User: The target is a bacterial HEPN domain-containing protein, or one domain of it: MTSEQEALIAKAERSLAAAKTLHAEKHPDFAISRLYYAMFYLAEALLLGDGLTFSRHSAVIAAFGKHFAKTARLPAEYHLFLREAQDMRNLGDYDTGATLTEADSAEQLRRADDFLQVAQRFLDDMSKR

The starting binder is a nanobody: QVQLQESGGGLVQAGGSLRLSCAASGNISKRAFMGWYRQAPGKEREFVAGILRDDTEYADSVKGRFTISRDNAKNTVYLQMNSLKPEDTAVYYCAARNERASSYYWGQGTQVTVSS

Co-folded model of the target and the binder:
């Protein structure tokens, strides 16, 4: 991994750790926001391994789907996880009528932790090449 | 351990329909991701459709023509393929992954051939 990829993984790890605390403190909407960023930083780190960077969140998410999920380089559900995390973050940030639950943040926590482990393994395997 | 068995492949004329089935056995979670990939001769394997709980995703090339669905009681996923084109000719593979597993389980594949 490059130093830029290591920095993105570290940001993902810090975001996941913050989300665990927020979830344990019964703040599922704040936890879900951090879990989105955890997954987003993982997607950026993976794309950077292909020499790809983007300035917009939508471009990162679309490129991750195109280059990793649809090609089976990673399991396709990580693109679904990332898209759902974005949708849930948007609901928590903008829609005062929506209620994000502790069950929602618990599920997103499991997804982000799973994605972190898979992304690290993928990047470690590429570094051995 | 998870085993996947595909069925429903075959030869069909362009514009026709087929329904693929994939029965999962072993320690498969009802929350597992299940999906379909395909590989045409001389091409890389590509994603076709996937289902995770009630959420579905489709490749752009099949959206509107193919429908994925799941019967949790039977641990079976289906791919309804309508308006088939010769470009859909490939070996179709079922894939499944339990939460926290590091890789997919794969079926052996079923051939779909769409003639002009």
């Amino acid at each position: 991994m490059t130093s830029e990829q290591e920095a993105l993984i570290a940001k993902a790890e810090r975001s996941l750790a913050a989300a665990k605390t927020l979830h344990a403190e019964k703040h599922p909407d704040f936890a879900i926001s951090r879990l989105y960023y955890a997954m987003f930083y993982l997607a950026e780190a993976l794309l950077l391994g292909d020499g790809l960077t983007f300035s917009r969140h939508s471009a990162v998410i679309a490129a991750f789907g195109k280059h990793f999920a649809k090609t089976a380089r990673l399991p396709a559900e990580y693109h679904l996880f990332l898209r759902e995390a974005q949708d849930m973050r948007n609901l928590g940030d903008y829609d005062t009528g929506a209620t994000l639950t502790e069950a929602d943040s618990a599920e997103q926590l499991r997804r982000a932790d799973d994605f972190l482990q898979v992304a690290q393994r993928f990047l470690d395997d590429m570094s051995k090449r | 351990q998870v085993q996947l068995q595909e069925s429903g492949g075959g030869l069909v004329q362009a514009g026709g329909s087929l329904r693929l089935s994939c029965a999962a056995s072993g320690n498969i979670s009802k929350r597992a991701f299940m999906g379909w990939y395909r590989q045409a001769p001389g091409k890389e394997r590509e994603f076709v459709a996937g289902i995770l709980r009630d959420d579905t995703e489709y490749a752009d090339s099949v959206k509107g023509r193919f429908t994925i669905s799941r019967d949790n009681a039977k641990n079976t996923v289906y791919l309804q393929m309508n308006s088939l084109k010769p470009e859909d000719t490939a070996v179709y593979y079922c894939a499944a992954r339990n939460e926290r597993a590091s890789s997919y389980y794969w079926g052996q594949g079923t051939q779909v051939t769409v003639s002009s």

Where is the site?

Advisor: It is a mostly helical surface running from the target's Ala69 to Asp87 and from Glu107 to Asp114, mixing charged and nonpolar side chains. Numbering is sequential along each chain, not an antibody scheme. All structures and changes in binding here are computed, not measured.

User: Does Y104N, in CDR3, make the binder less sticky?

Advisor: Yes, it is predicted to be less sticky. A small amide replaces an aromatic ring, but neither the start nor this mutant docks reliably, so contacts cannot say why.

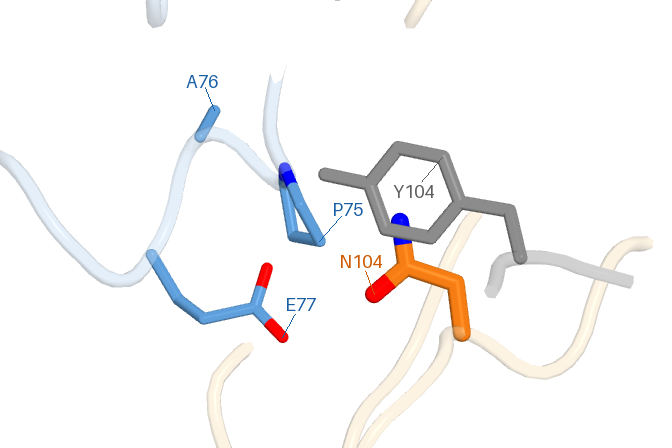
Y104N near the target's Pro75, Ala76 and Glu77, with the old side chain gray, the new one orange and target residues blue. Each close-up shows one of several predicted models, with close polar atoms joined by dashes; only those that persist from model to model count as bonds in the text.

User: Classify R53Y, in CDR2, as affinity-enhancing, affinity-reducing or neutral.

Advisor: Affinity-reducing, in the prediction. The binder trades a positive charge for a ring, and its placement stays uncertain.

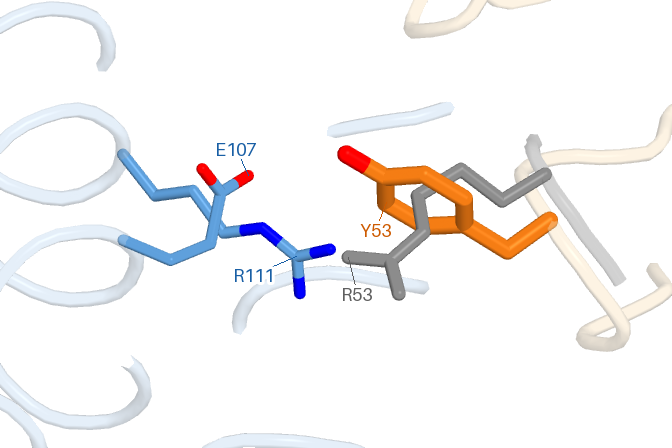
R53Y with the target's Glu107 and Arg111.

User: True or false: F33Y in CDR1 plus A101E in CDR3 makes a weaker binder.

Advisor: True, it is computed to be weaker. The mutant adds a hydroxyl and a negative charge, with no dependable pose to show what either does.

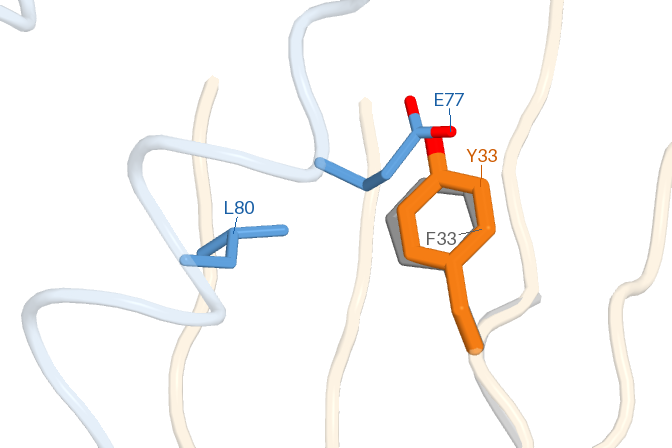
F33Y with the target's Glu77 and Leu80, the old binder laid onto the new pose.

User: T56N, in CDR2, would impair recognition of the target. True?

Advisor: True, recognition is expected to suffer. Both side chains are small and polar, and the unsettled docking leaves the loss unexplained.

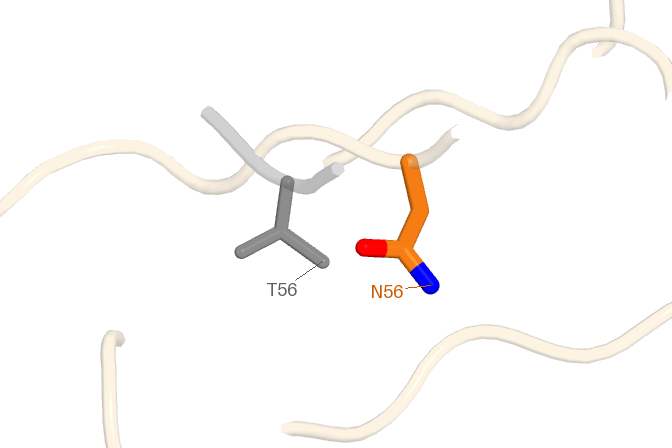
T56N, with no target residue close enough to draw.

User: Is the binder less sticky with R100M, in CDR3?

Advisor: No, it is modelled as about equally sticky. Arg100 has no trustworthy contacts, while Met100 rests against the target's Arg110 without a clear benefit. The start remains the best design so far.

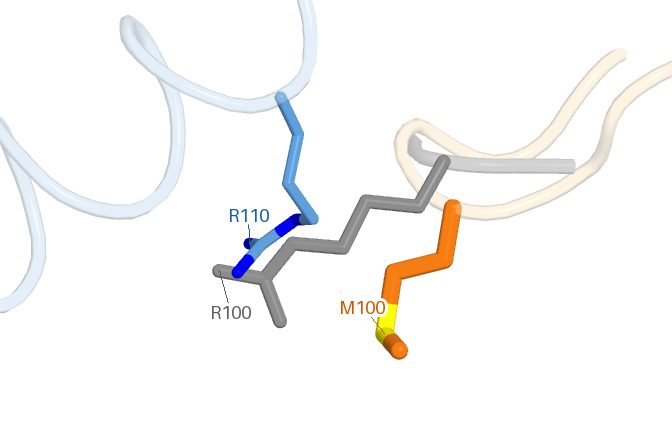
R100M with the target's Arg110, the old binder laid onto the new pose.

User: How would you classify R97F, also in CDR3?

Advisor: As predicted to reduce affinity. A flexible, charged side chain becomes a rigid, nonpolar one, and no credible pose emerges to explain the result.

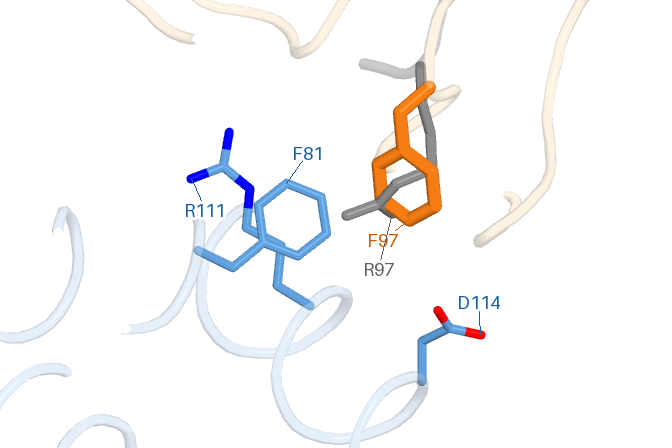
R97F with the target's Phe81, Arg111 and Asp114, the old binder laid onto the new pose.

User: True or false: F33Y alone weakens binding.

Advisor: False, predicted binding is far stronger. The binder now docks convincingly, with Tyr33 against the target's Glu77, Leu80 and Phe81. A ring with a polar tip plausibly suits this meeting of acidic and greasy residues, though no hydrogen bond from the hydroxyl appears. The contrast with the double mutant suggests that A101E was the liability there. F33Y is carried forward.

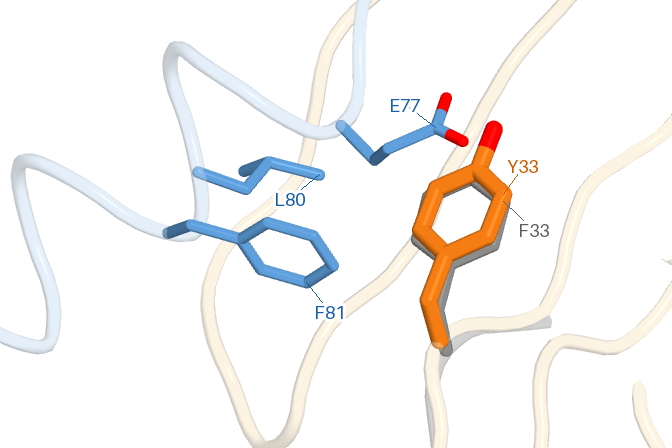
F33Y with the target's Glu77, Leu80 and Phe81, the old binder laid onto the new pose.

User: Adding E99P, in CDR3, would impair recognition. True?

Advisor: True, the predicted impairment is large. Glu99 lies against the target's Glu107, despite their like charges, and its backbone hydrogen-bonds to the target's Arg110. With proline, the pose becomes unreliable. Losing the acid or constraining the loop's backbone could be responsible.

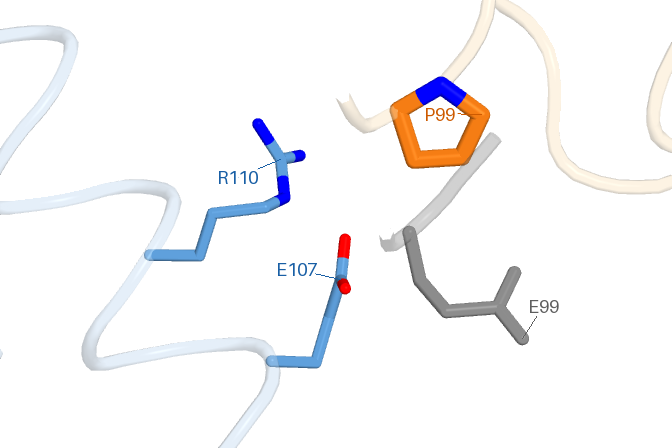
E99P with the target's Glu107 and Arg110.

User: Does D55L, in CDR2, make it less sticky?

Advisor: No, it is computed to be stickier. Asp55 touches the target's Leu80 and forms a salt bridge with Arg83, whereas Leu55 lies along Arg83 and Glu84. Covering the carbon stems of these charged residues, and removing an acid near Glu84, may outweigh the lost bridge. D55L is kept.

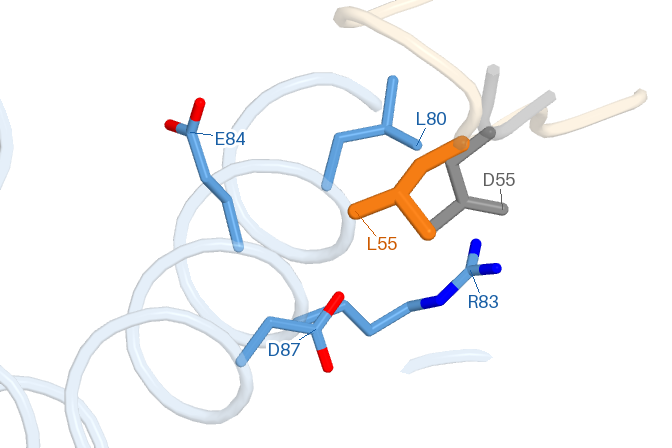
D55L with the target's Leu80, Arg83, Glu84 and Asp87.

User: Classify R31W in CDR1 together with Y58D in CDR2.

Advisor: Affinity-enhancing, as modelled. Arg31 has a salt bridge to the target's Asp104 and a backbone hydrogen bond to Arg111, while Trp31 only grazes Arg111. Either residue at binder position 58 just brushes the target's Lys70.

The gain may be indirect. The binder's Glu57 and Glu99 form salt bridges with Lys70 and Arg111 respectively, its Arg97 meets the target's Phe81, and its Lys63 no longer sits near the like-charged Lys70. Neither change can be credited alone, and both join the best design so far.

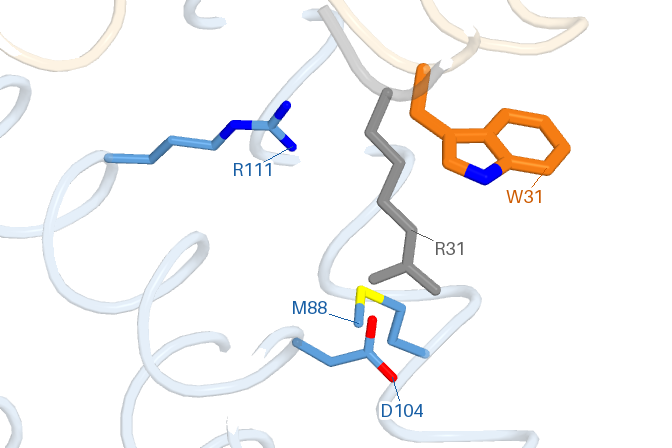
R31W with the target's Met88, Asp104 and Arg111.

User: True or false: Y33S makes a weaker binder.

Advisor: True, it is predicted to be much weaker. Tyr33 covers the target's Glu77 and Leu80, but serine hardly reaches Glu77. Despite some new packing elsewhere, the binder's Glu99 loses its salt bridge, and its Glu57 and Arg97 each lose a contact. A hydroxyl without the ring seems insufficient.

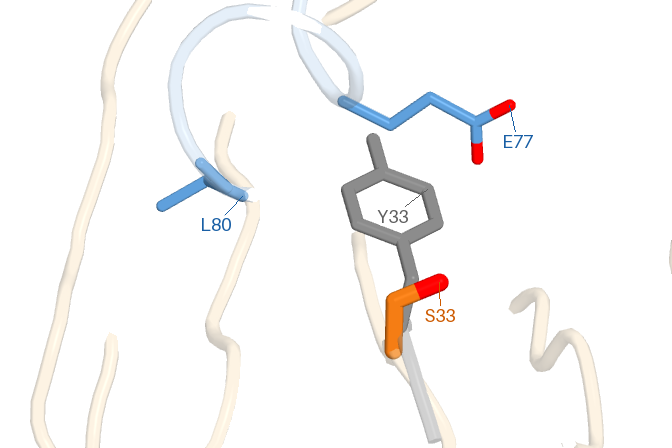
Y33S with the target's Glu77 and Leu80.

User: L52K in CDR2 with Y104H in CDR3 would impair recognition. True?

Advisor: True, severe impairment is expected. Leu52 nestles against the target's Leu80, Phe81 and Glu84, while Tyr104 leans on Glu77 and hydrogen-bonds to it. The mutant has no reliable pose. Lysine may bring charge onto a greasy patch, and histidine may fall short of Glu77, but their effects cannot be separated.

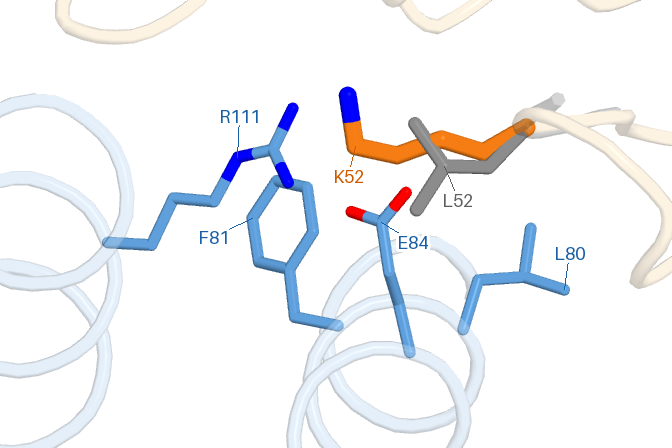
L52K with the target's Leu80, Phe81, Glu84 and Arg111, the mutant laid onto the earlier design's pose.

User: Is it less sticky with G50F, in CDR2?

Advisor: Yes, far less sticky in the prediction. Gly50 lightly touches the target's Leu80, and with phenylalanine the docking turns uncertain. There is probably no room for a ring.

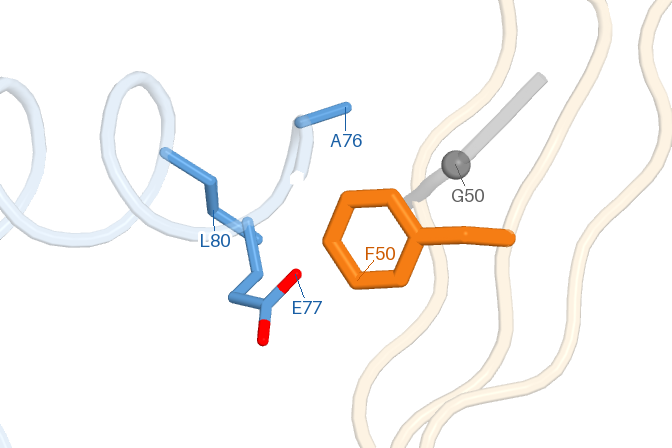
G50F with the target's Ala76, Glu77 and Leu80.

User: Which class does E99Y fall into?

Advisor: Strongly affinity-reducing, as computed. Tyr99 lies against the target's Arg110, giving up Glu99's contact with Glu107 and salt bridge to Arg111, which the binder's Leu52 now touches. Since proline also does badly here, the acid appears valuable even with Glu107 nearby.

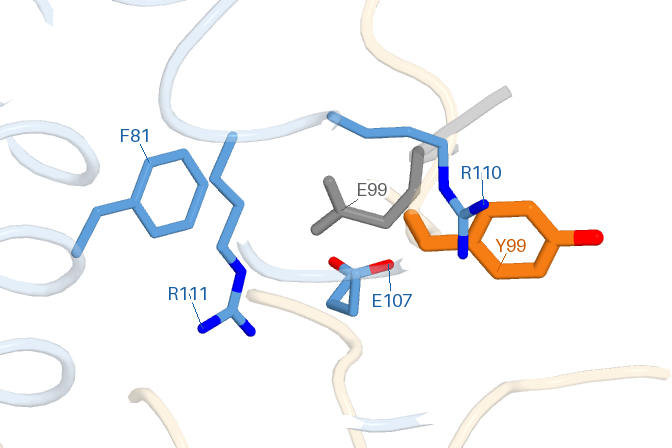
E99Y with the target's Phe81, Glu107, Arg110 and Arg111.

User: True or false: Y33F with D58Y weakens binding.

Advisor: True, predicted binding is far weaker. Phe33 keeps tyrosine's contacts with the target's Glu77 and Leu80, and position 58 still only skims Lys70. However, the binder's Glu57 loses both Ala69 and its bridge to Lys70, its Leu52 leaves Glu84, and its Lys63 again approaches Lys70. New contacts from Trp31 and Leu52 apparently do not compensate. The result fits the earlier advantage of tyrosine at 33, but either reversal could contribute.

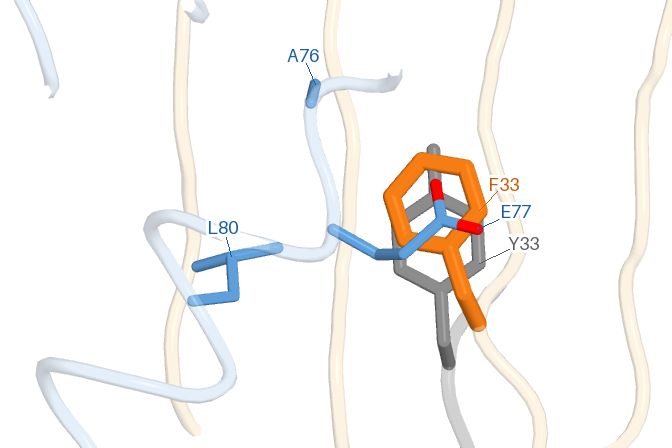
Y33F with the target's Ala76, Glu77 and Leu80.

User: L55F with D58K would impair recognition. True?

Advisor: True, modelled recognition declines. Phe55 keeps leucine's contacts with the target's Arg83 and Glu84 and adds Asp87, while Lys58, like aspartate, scarcely meets Lys70. The binder's Leu52 reaches Arg111, but Glu99 loses its salt bridge there. The larger ring or the reversed charge may shift the fit.

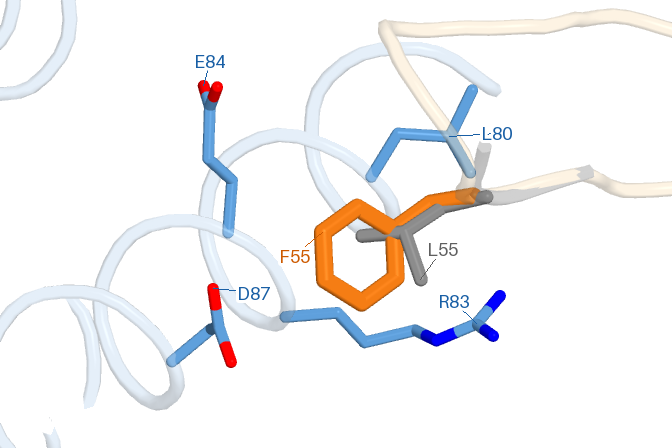
L55F with the target's Leu80, Arg83, Glu84 and Asp87.

User: Which design is best overall?

Advisor: The one carrying R31W, F33Y, D55L and Y58D, which has a confident interface and is predicted to bind far better than the start: QVQLQESGGGLVQAGGSLRLSCAASGNISKWAYMGWYRQAPGKEREFVAGILRDLTEDADSVKGRFTISRDNAKNTVYLQMNSLKPEDTAVYYCAARNERASSYYWGQGTQVTVSS

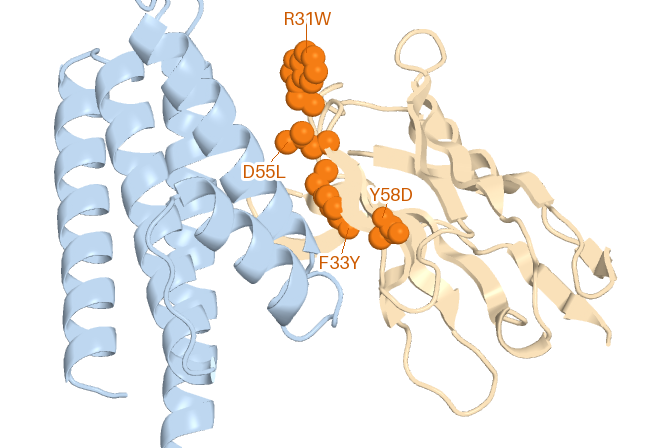
The final complex, with the target pale blue, the binder pale orange and side chains that differ from the start as orange spheres.

User: What does this target want from a binder?

Advisor: The predictions favor a nonpolar center ringed by charge pairs. The binder's Tyr33 and Leu52 cover the target's Leu80, with Leu52 also on Phe81 and Gly50 leaving room alongside. Leu55 lies over the target's Arg83 and Glu84, framework Phe47 meets Ala76, and Tyr104 hydrogen-bonds to Glu77.

Around this center, the binder's basic Arg53 pairs with the target's Asp87, and its Arg97 with Glu77 and Asp114. Its acidic Glu57 and Glu99 pair with Lys70 and Arg111. Backbone hydrogen bonds link the binder's Thr56 to Arg83 and its Asp60 to Lys70. Trp31 and Asp58 are favored as a pair, though they make little direct contact.

The predictions argue against shrinking the binder's Tyr33, adding bulk at 50, replacing the acid at 99 or adding one at 101. With less certainty, they also discourage lysine at 52 or 58 and swapping out Arg53, Thr56, Arg97 or Tyr104.